# Reading a nanobody interface on a DUF222 protein

A tryptophan, close to a cysteine in a helix dotted with acidic side chains, marks the site studied here. The target is a DUF222 domain-containing protein from Nocardioides immobilis, possibly just one domain of it, and the binder is a nanobody. All structures and outcomes below come from a structural model, so they are plausible predictions that no experiment has checked.

Target: MIRTGIYWQREVYDLARSAYVADLDATPAGPAFFVDWLRCALDEHAARTPEARADRAANLPEVTAGCGFNQMYPLPAGLLEQVKEAITEDRKQLGRASSRSAFAREAVLVAVEAARRRRGGTLPPPNQLPNRRPRRYP

Starting nanobody: QVQLQESGGGLVEAGGSLRLSCLGSGLSDRRLNMGWFRQAPGKEREFVASITWSGLITNYADSVKGRFTISRDNAKNTVYLQMSSLKPEDTAVYYCAGYQHFDIYVWGQGTQVTVSS

Predicted structure:
């Protein structure tokens, strides 16, 4: 694990927290902590093709610019290499410039939109963690 | 259509080892995260382990940490669960599952694991 800084805009961070809360309720393999949710969001986005990343990014809602903040996360070295490779692929194949933090914010917003679609367009408040109920399986 | 087939279950003495396999078919363009779940008689199905498509991120239930290892071979469309130091309370039907965006949408048929004392 490598401690890694991600620069957040407040709106993006709050959306990520809301999607994390939603996914806690929906998945039994679910992330125990927000950092586990974040790692999965990064992994899924980095595993996409450059075209799939660009398509998903083009359909994201606009996020209000504002004062941001940095937060440190323990991330696997292999995941960081996968992200670096994905950024390089996007630049070389599609001319899309990015950084690790910009890639992370994009990956998070893509995961947020997936959670939103599953819930019919709404997300829970970012600071309310529900009492977790056991998920029933077939 | 995506289908999952488990294998490798059986009877084993306590302290023994087993390796379960989950073969996926119909997966060619789908990059699924995979999980193992288990259901003991009279109990609800519970999470055991998960692995992302990349293989870089794994999660384990507290009850199996240090004893079970999940892995995958994407060239073979196969996910493995190496079980060691088995206990009678590990006795269950073990199910493979595929998911995206934290939602499970495909289950295998299950394979029985029985740990005798």
């Amino acid at each position: 694990m490598i401690r890694t800084g991600i620069y957040w805009q407040r709106e993006v961070y709050d959306l990520a927290r809301s999607a994390y809360v939603a996914d806690l309720d929906a998945t039994p393999a679910g992330p125990a902590f927000f950092v586990d949710w974040l790692r999965c969001a990064l992994d899924e986005h980095a595993a996409r093709t450059p075209e799939a990343r660009a398509d998903r990014a083009a359909n994201l809602p606009e996020v209000t610019a504002g004062c941001g903040f940095n937060q440190m996360y323990p991330l696997p070295a292999g995941l960081l290499e996968q992200v670096k490779e994905a950024i390089t692929e996007d630049r070389k194949q599609l001319g899309r410039a990015s950084s690790r933090s910009a890639f992370a914010r994009e990956a998070v917003l893509v995961a947020v939109e997936a959670a939103r679609r599953r819930r019919g367009g709404t997300l829970p408040p970012p600071n309310q963690l529900p009492n977790r109920r056991p998920r029933r399986y077939p | 259509q995506v289908q999952l087939q488990e294998s490798g279950g059986g009877l084993v003495e306590a302290g023994g080892s087993l390796r379960l396999s989950c073969l996926g078919s119909g997966l060619s363009d789908r990059r699924l995260n995979m999980g193992w779940f288990r259901q003991a008689p009279g109990k609800e199905r519970e999470f055991v382990a998960s692995i992302t498509w990349s293989g870089l991120i794994t999660n384990y239930a507290d009850s199996v940490k240090g004893r079970f290892t999940i892995s995958r071979d994407n060239a073979k469309n196969t996910v493995y669960l190496q079980m060691s130091s088995l206990k009678p309370e590990d006795t269950a039907v073990y199910y493979c599952a595929g998911y995206q965006h934290f939602d499970i949408y495909v289950w295998g048929q299950g394979t029985q694991v029985t740990v005798s004392s």

Numbering is sequential along each chain and follows no antibody scheme. Every replacement is in the binder, and each mutant is compared with the parent sequence, meaning the best design so far.

## R31K+F102S

In CDR1, Arg31 hydrogen-bonds to the backbone of the target's Ala47, while Phe102 in CDR3 rests against target residues Asp23, Thr27, Trp37 and Cys40. What happens with lysine and serine in their places?

The modelled interface deteriorates sharply, leaving no reliable pose. Losing the ring beside Trp37 is a plausible cause, though the two replacements cannot be separated.

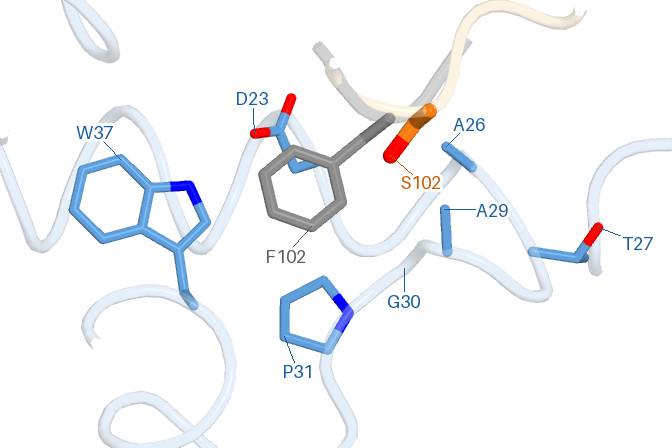
F102S near the target's Asp23, Thr27 and Trp37, with the old side chain gray, the new one orange and target residues blue. Here and below, any dashes link polar atoms that lie close in one sampled model; only those that persist from model to model count as bonds in the text.

## N33Y

Asn33 in CDR1 hydrogen-bonds to the target's Glu44. Can tyrosine do the job?

This mutant is predicted to diminish binding greatly, and no convincing complex forms. The ring is probably too bulky here.

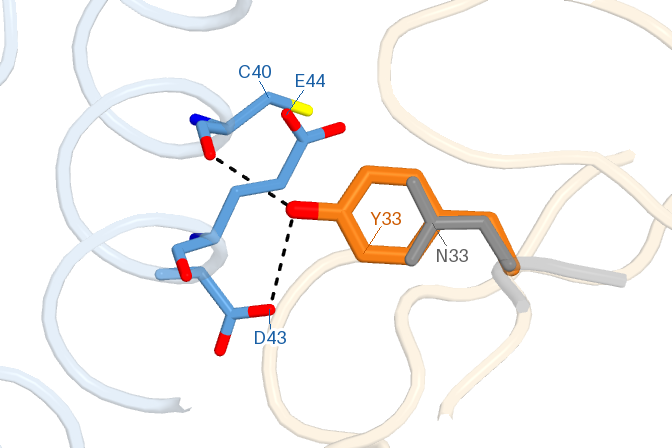
N33Y beside the target's Cys40, Asp43 and Glu44.

## H101R

His101 in CDR3 touches the target's Ala114, and its backbone hydrogen-bonds to the target's Arg118. How does arginine fare?

The modelled interface deteriorates severely, and the nanobody's placement becomes uncertain. A long, flexible cation may suit this partly nonpolar spot near Arg118 poorly.

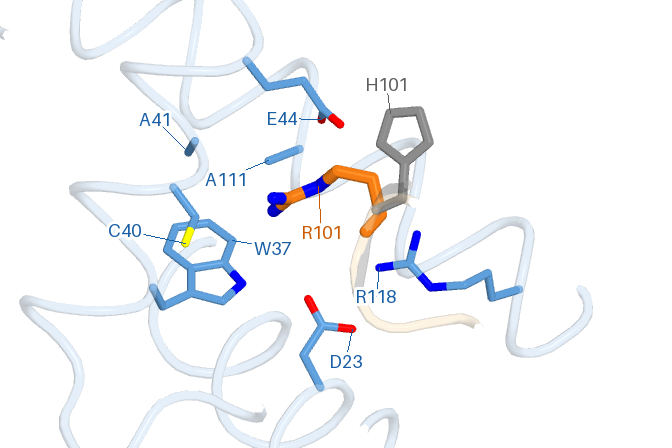
H101R among the target's Trp37, Glu44, Ala111 and Arg118.

## S50I+S54R+F102N

In CDR2, Ser50 grazes the target's Ala29 and Ser54 hydrogen-bonds to the target's Asp43, while Phe102 lies against the target's Trp37. What follows from enlarging both serines and swapping the ring for an amide?

Predicted binding diminishes steeply, with no dependable pose. Crowding in CDR2 or the missing ring could each be responsible.

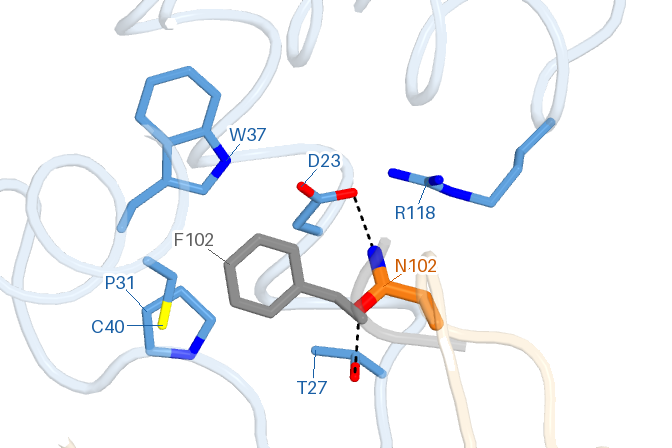
F102N near the target's Asp23, Trp37 and Cys40.

## R31G+S50A

Arg31 bonds to the backbone of the target's Ala47, and Ser50 only brushes the target's Ala29. What does trimming both do?

The modelled interface holds about level, and the parent sequence stays. Gly31 makes only faint contact and Ala50 no lasting one, but new hydrogen bonds may compensate: binder Arg30 reaches the backbone of target Arg48, and binder His101 reaches target Glu44.

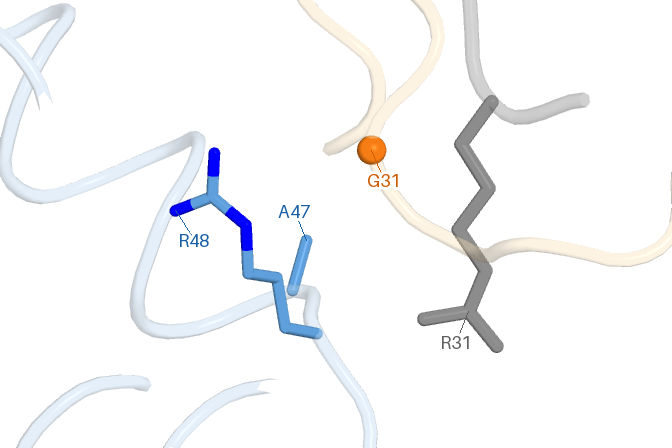
R31G beside the target's Ala47 and Arg48.

## R31K+H101Y

Arg31 meets the target's Ala47, and His101 its Ala114 and Arg118. How do lysine and tyrosine compare?

The modelled interface improves, and this mutant becomes the parent sequence. The pose shifts, with Lys31 keeping the bond to Ala47. Tyr101 lies against the target's Cys40, Glu44, Ala111 and Ala114, hydrogen-bonds to its Arg48, and bonds to Glu44 through its own backbone. A ring with a polar tip likely suits this mixed surface, although tyrosine is not tested alone.

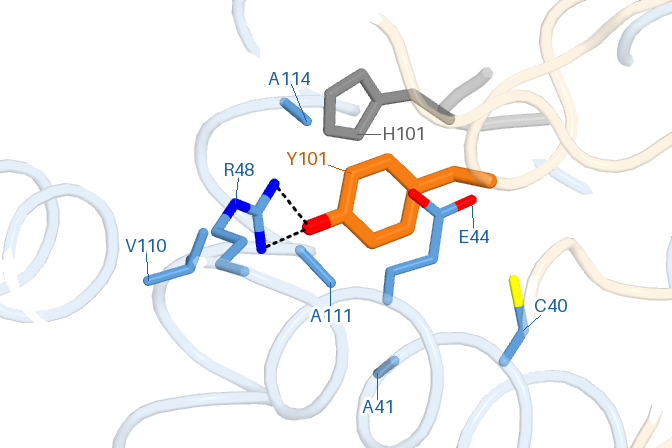
H101Y among the target's Glu44, Arg48, Ala111 and Ala114.

## T52R+N59W+Y101R

In CDR2, Thr52 touches the target's Asp43 and Asn59 its Pro138, while Tyr101 spans the target's Glu44, Arg48 and Ala111. What comes of two arginines and a tryptophan?

The combination is predicted to diminish binding drastically and yields no trustworthy pose. Arginine at 101 is a suspect given its earlier result, but added bulk in CDR2 may contribute.

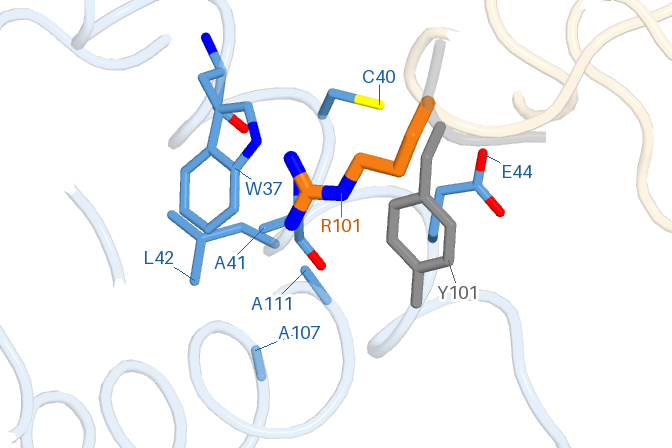
Y101R, laid onto the earlier design's pose, near the target's Cys40, Glu44 and Ala111.

## T52V

Thr52 sits against the target's Asp43. Does it matter if a methyl takes the place of its hydroxyl?

It does: the modelled interface deteriorates. Val52 still touches Asp43, but the binder's Ile57 no longer does, and framework Phe47 loses the target's Pro138. A hydroxyl is probably a better neighbour for the carboxylate.

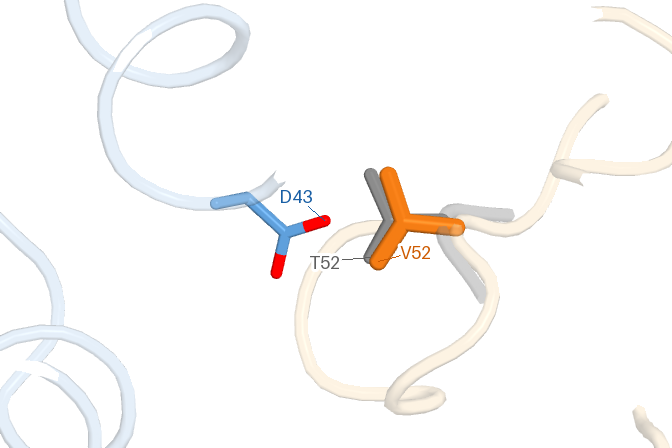
T52V next to the target's Asp43.

## N59Y+D103E

Asn59 contacts the target's Pro138, and Asp103 in CDR3 its Arg118. What do larger side chains bring?

The pair is predicted to diminish binding. Glu103 stays against Arg118, Tyr59 meets the target's Asp36 instead of Pro138, and framework Trp107 loses the target's Pro28. Poorer packing on these prolines may be the reason.

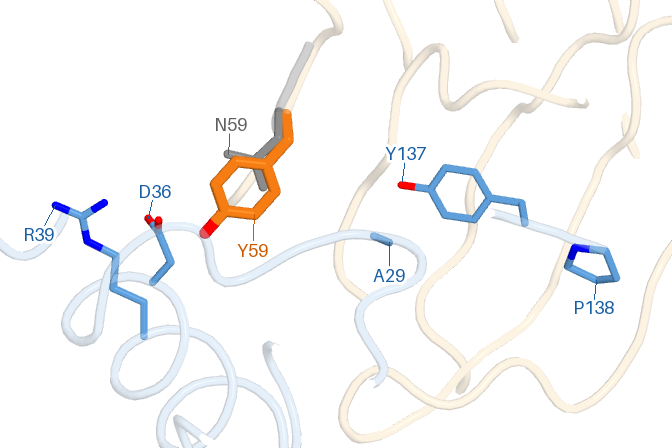
N59Y near the target's Asp36, Tyr137 and Pro138.

## S54N+L56I+I57T

Along CDR2, Ser54 bonds to the target's Asp43, Leu56 touches its Gly78 and Gln82, and Ile57 its Arg39 and Asp43. How does the loop respond to these modest replacements?

The modelled interface deteriorates badly, and no pose is credible. The fit around Asp43 may be tight, but no single replacement can be blamed.

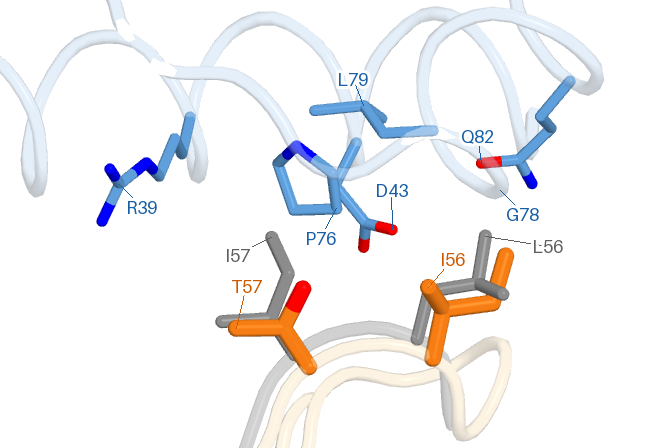
L56I and I57T, laid onto the earlier design's pose, near the target's Arg39, Asp43, Gly78 and Gln82.

## N33S

Asn33 hydrogen-bonds to the target's Glu44. Will a smaller polar residue serve?

Serine is predicted to diminish binding greatly. The bond to Glu44 survives, but the pose shifts, separating binder Leu56 from target Gln82 and binder Phe102 from target Gly30. Asparagine's length may set the spacing for the other loops.

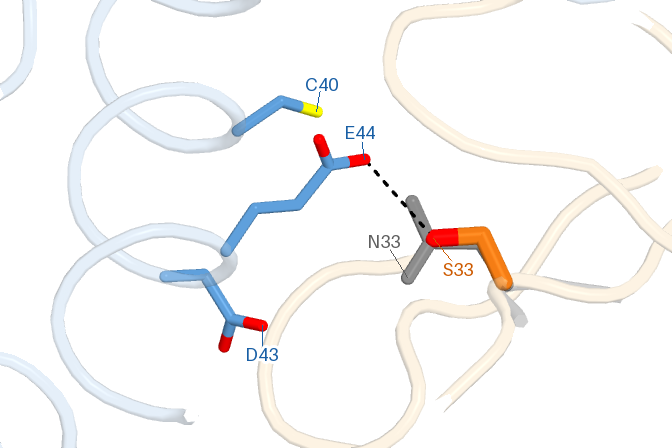
N33S beside the target's Cys40, Asp43 and Glu44.

## F102Y

Phe102 nestles among the target's Asp23, Gly30, Pro31, Trp37 and Cys40. What does an added hydroxyl do?

It is predicted to boost binding, and Tyr102 joins the parent sequence. The ring keeps its neighbours and also reaches the target's Ala26. No new hydrogen bond appears, so fuller packing is the likelier explanation.

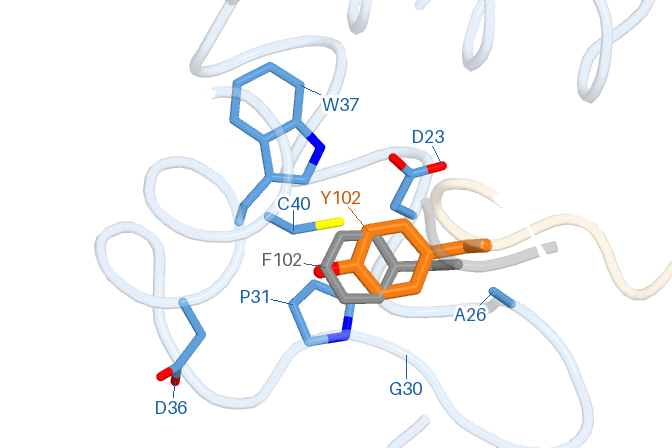
F102Y among the target's Asp23, Ala26, Pro31 and Trp37.

## N33Y+Y101W+D103F

Asn33 and Tyr101 both bond to the target's Glu44, and Asp103 forms a salt bridge with its Arg118. What if all three carry new aromatic side chains?

The modelled interface deteriorates heavily, with no settled pose. N33Y has this effect alone in the starting design, so little can be learned about the other two.

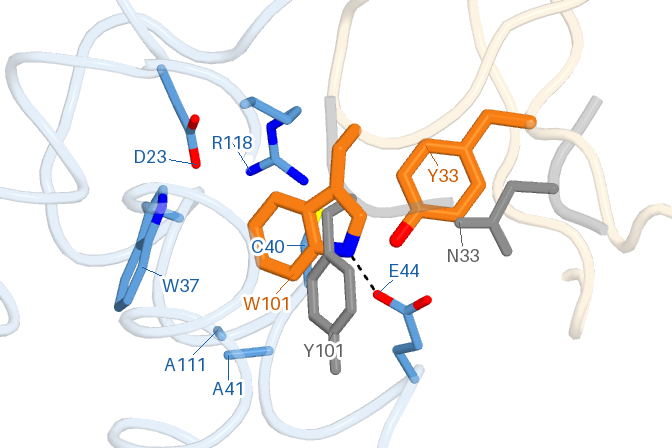
Y101W and N33Y near the target's Trp37, Cys40 and Glu44.

## D103T

Asp103 pairs with the positive charge of the target's Arg118. How does neutral threonine compare?

Predicted binding is essentially unchanged, so the parent sequence keeps aspartate. Thr103 touches Arg118 and hydrogen-bonds to it, which apparently substitutes for the salt bridge.

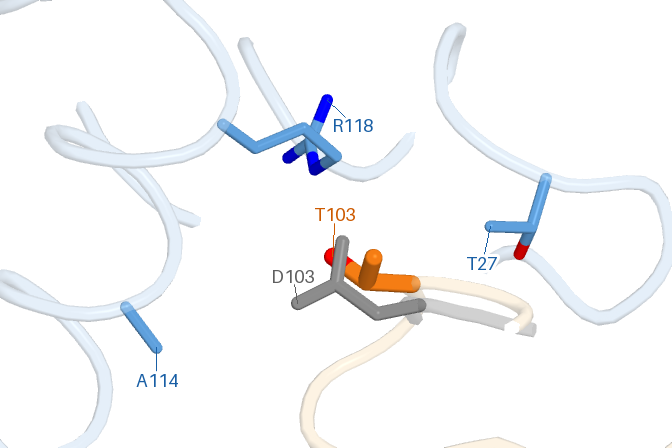
D103T near the target's Thr27, Ala114 and Arg118.

## K31R+L56N+D103T

Lys31 bonds to the backbone of the target's Ala47, Leu56 leans on its Gly78 and Gln82, and Asp103 pairs with its Arg118. What results from restoring arginine and adding asparagine and threonine?

The modelled interface improves, and all three pass into the parent sequence. Arg31 and Thr103 hydrogen-bond to the same partners as their predecessors. Asn56 bonds to the Gly78 backbone and Gln82 and touches the target's Leu79. Elsewhere, binder Thr52 bonds to target Asp43, binder Ser54 to Gln82, and framework Asp62 forms a salt bridge with target Arg136. An amide plausibly suits this polar patch better than leucine, though its share is not isolated.

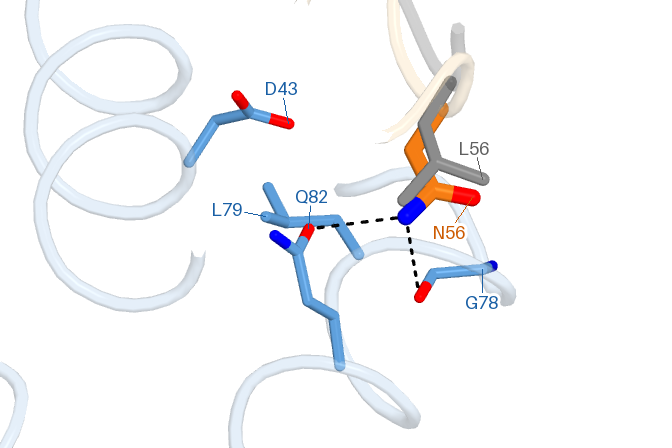
L56N beside the target's Gly78, Leu79 and Gln82.

## Y102N+T103V

Tyr102 fills the space by the target's Pro31 and Trp37, and Thr103 bonds to its Arg118. How do asparagine and valine fare?

Together they are predicted to diminish binding sharply. The pose shifts, Asn102 touches only the target's Thr27, and Val103 meets Arg118 without a hydrogen bond. Both losses probably count.

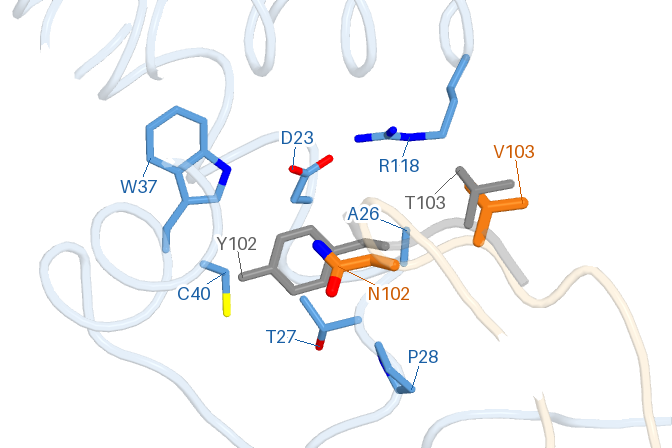
Y102N and T103V near the target's Thr27, Trp37 and Arg118.

## R31L+Y101N+Y102V

Arg31 bonds to the target's Ala47, Tyr101 to its Glu44 and Arg48, and Tyr102 rests on its Trp37. What happens with leucine, asparagine and valine?

The modelled interface deteriorates greatly. In a shifted pose, Leu31 merely touches Ala47 and Arg48. Asn101 keeps the backbone bond to Glu44 but loses Arg48 and the target's Ala111 and Ala114, while Val102 leaves Trp37. The smaller side chains likely cannot fill the space the rings occupied.

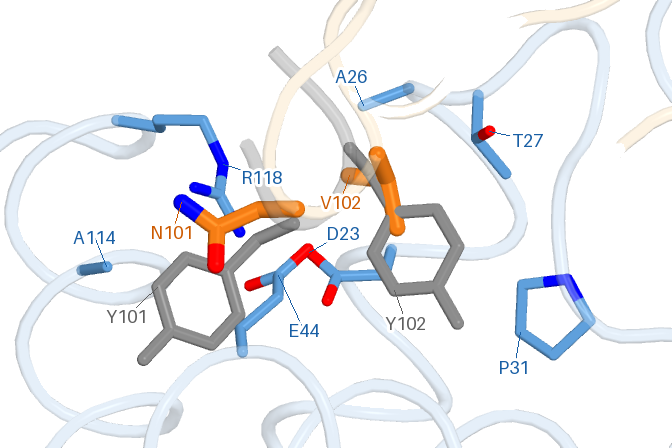
Y102V and Y101N near the target's Asp23, Glu44 and Arg118.

## What the target asks of a binder

The best design overall differs from the start by L56N+H101Y+F102Y+D103T, and its modelled interface is confidently placed and greatly improved.

Final nanobody: QVQLQESGGGLVEAGGSLRLSCLGSGLSDRRLNMGWFRQAPGKEREFVASITWSGNITNYADSVKGRFTISRDNAKNTVYLQMSSLKPEDTAVYYCAGYQYYTIYVWGQGTQVTVSS

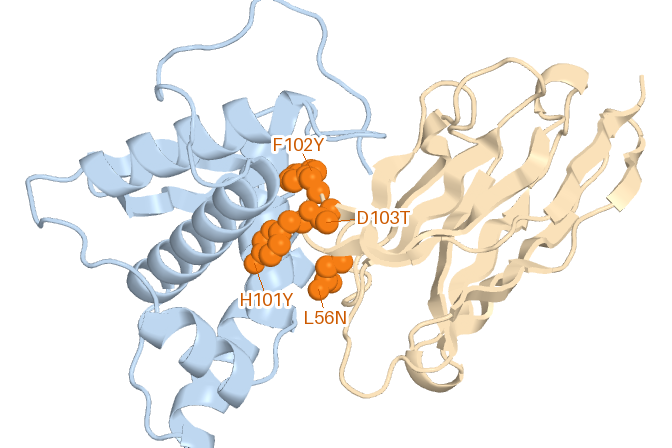
The whole final complex, with the target pale blue, the binder pale orange and side chains that differ from the start as orange spheres.

The predictions favor two neighbouring tyrosines in CDR3: Tyr101 across the target's Glu44, Arg48, Ala111 and Ala114, and Tyr102 against its Pro31, Trp37 and Cys40. They also favor compact polar side chains, with Asn33 facing the target's Glu44, Thr52 and Ser54 at its Asp43, and, less certainly, Asn56 at its Gly78 and Gln82. Binder position 103 accepts aspartate or threonine opposite the target's Arg118, and position 31 appears tolerant. Framework Phe37, Phe47 and Trp107 complete the interface on the target's Pro28 and its Arg136 to Pro138 tail.

The predictions argue against tyrosine or serine at binder position 33, valine at 52 and arginine at 101. Every mutant without a ring at 102 also fares far worse, though always alongside other replacements.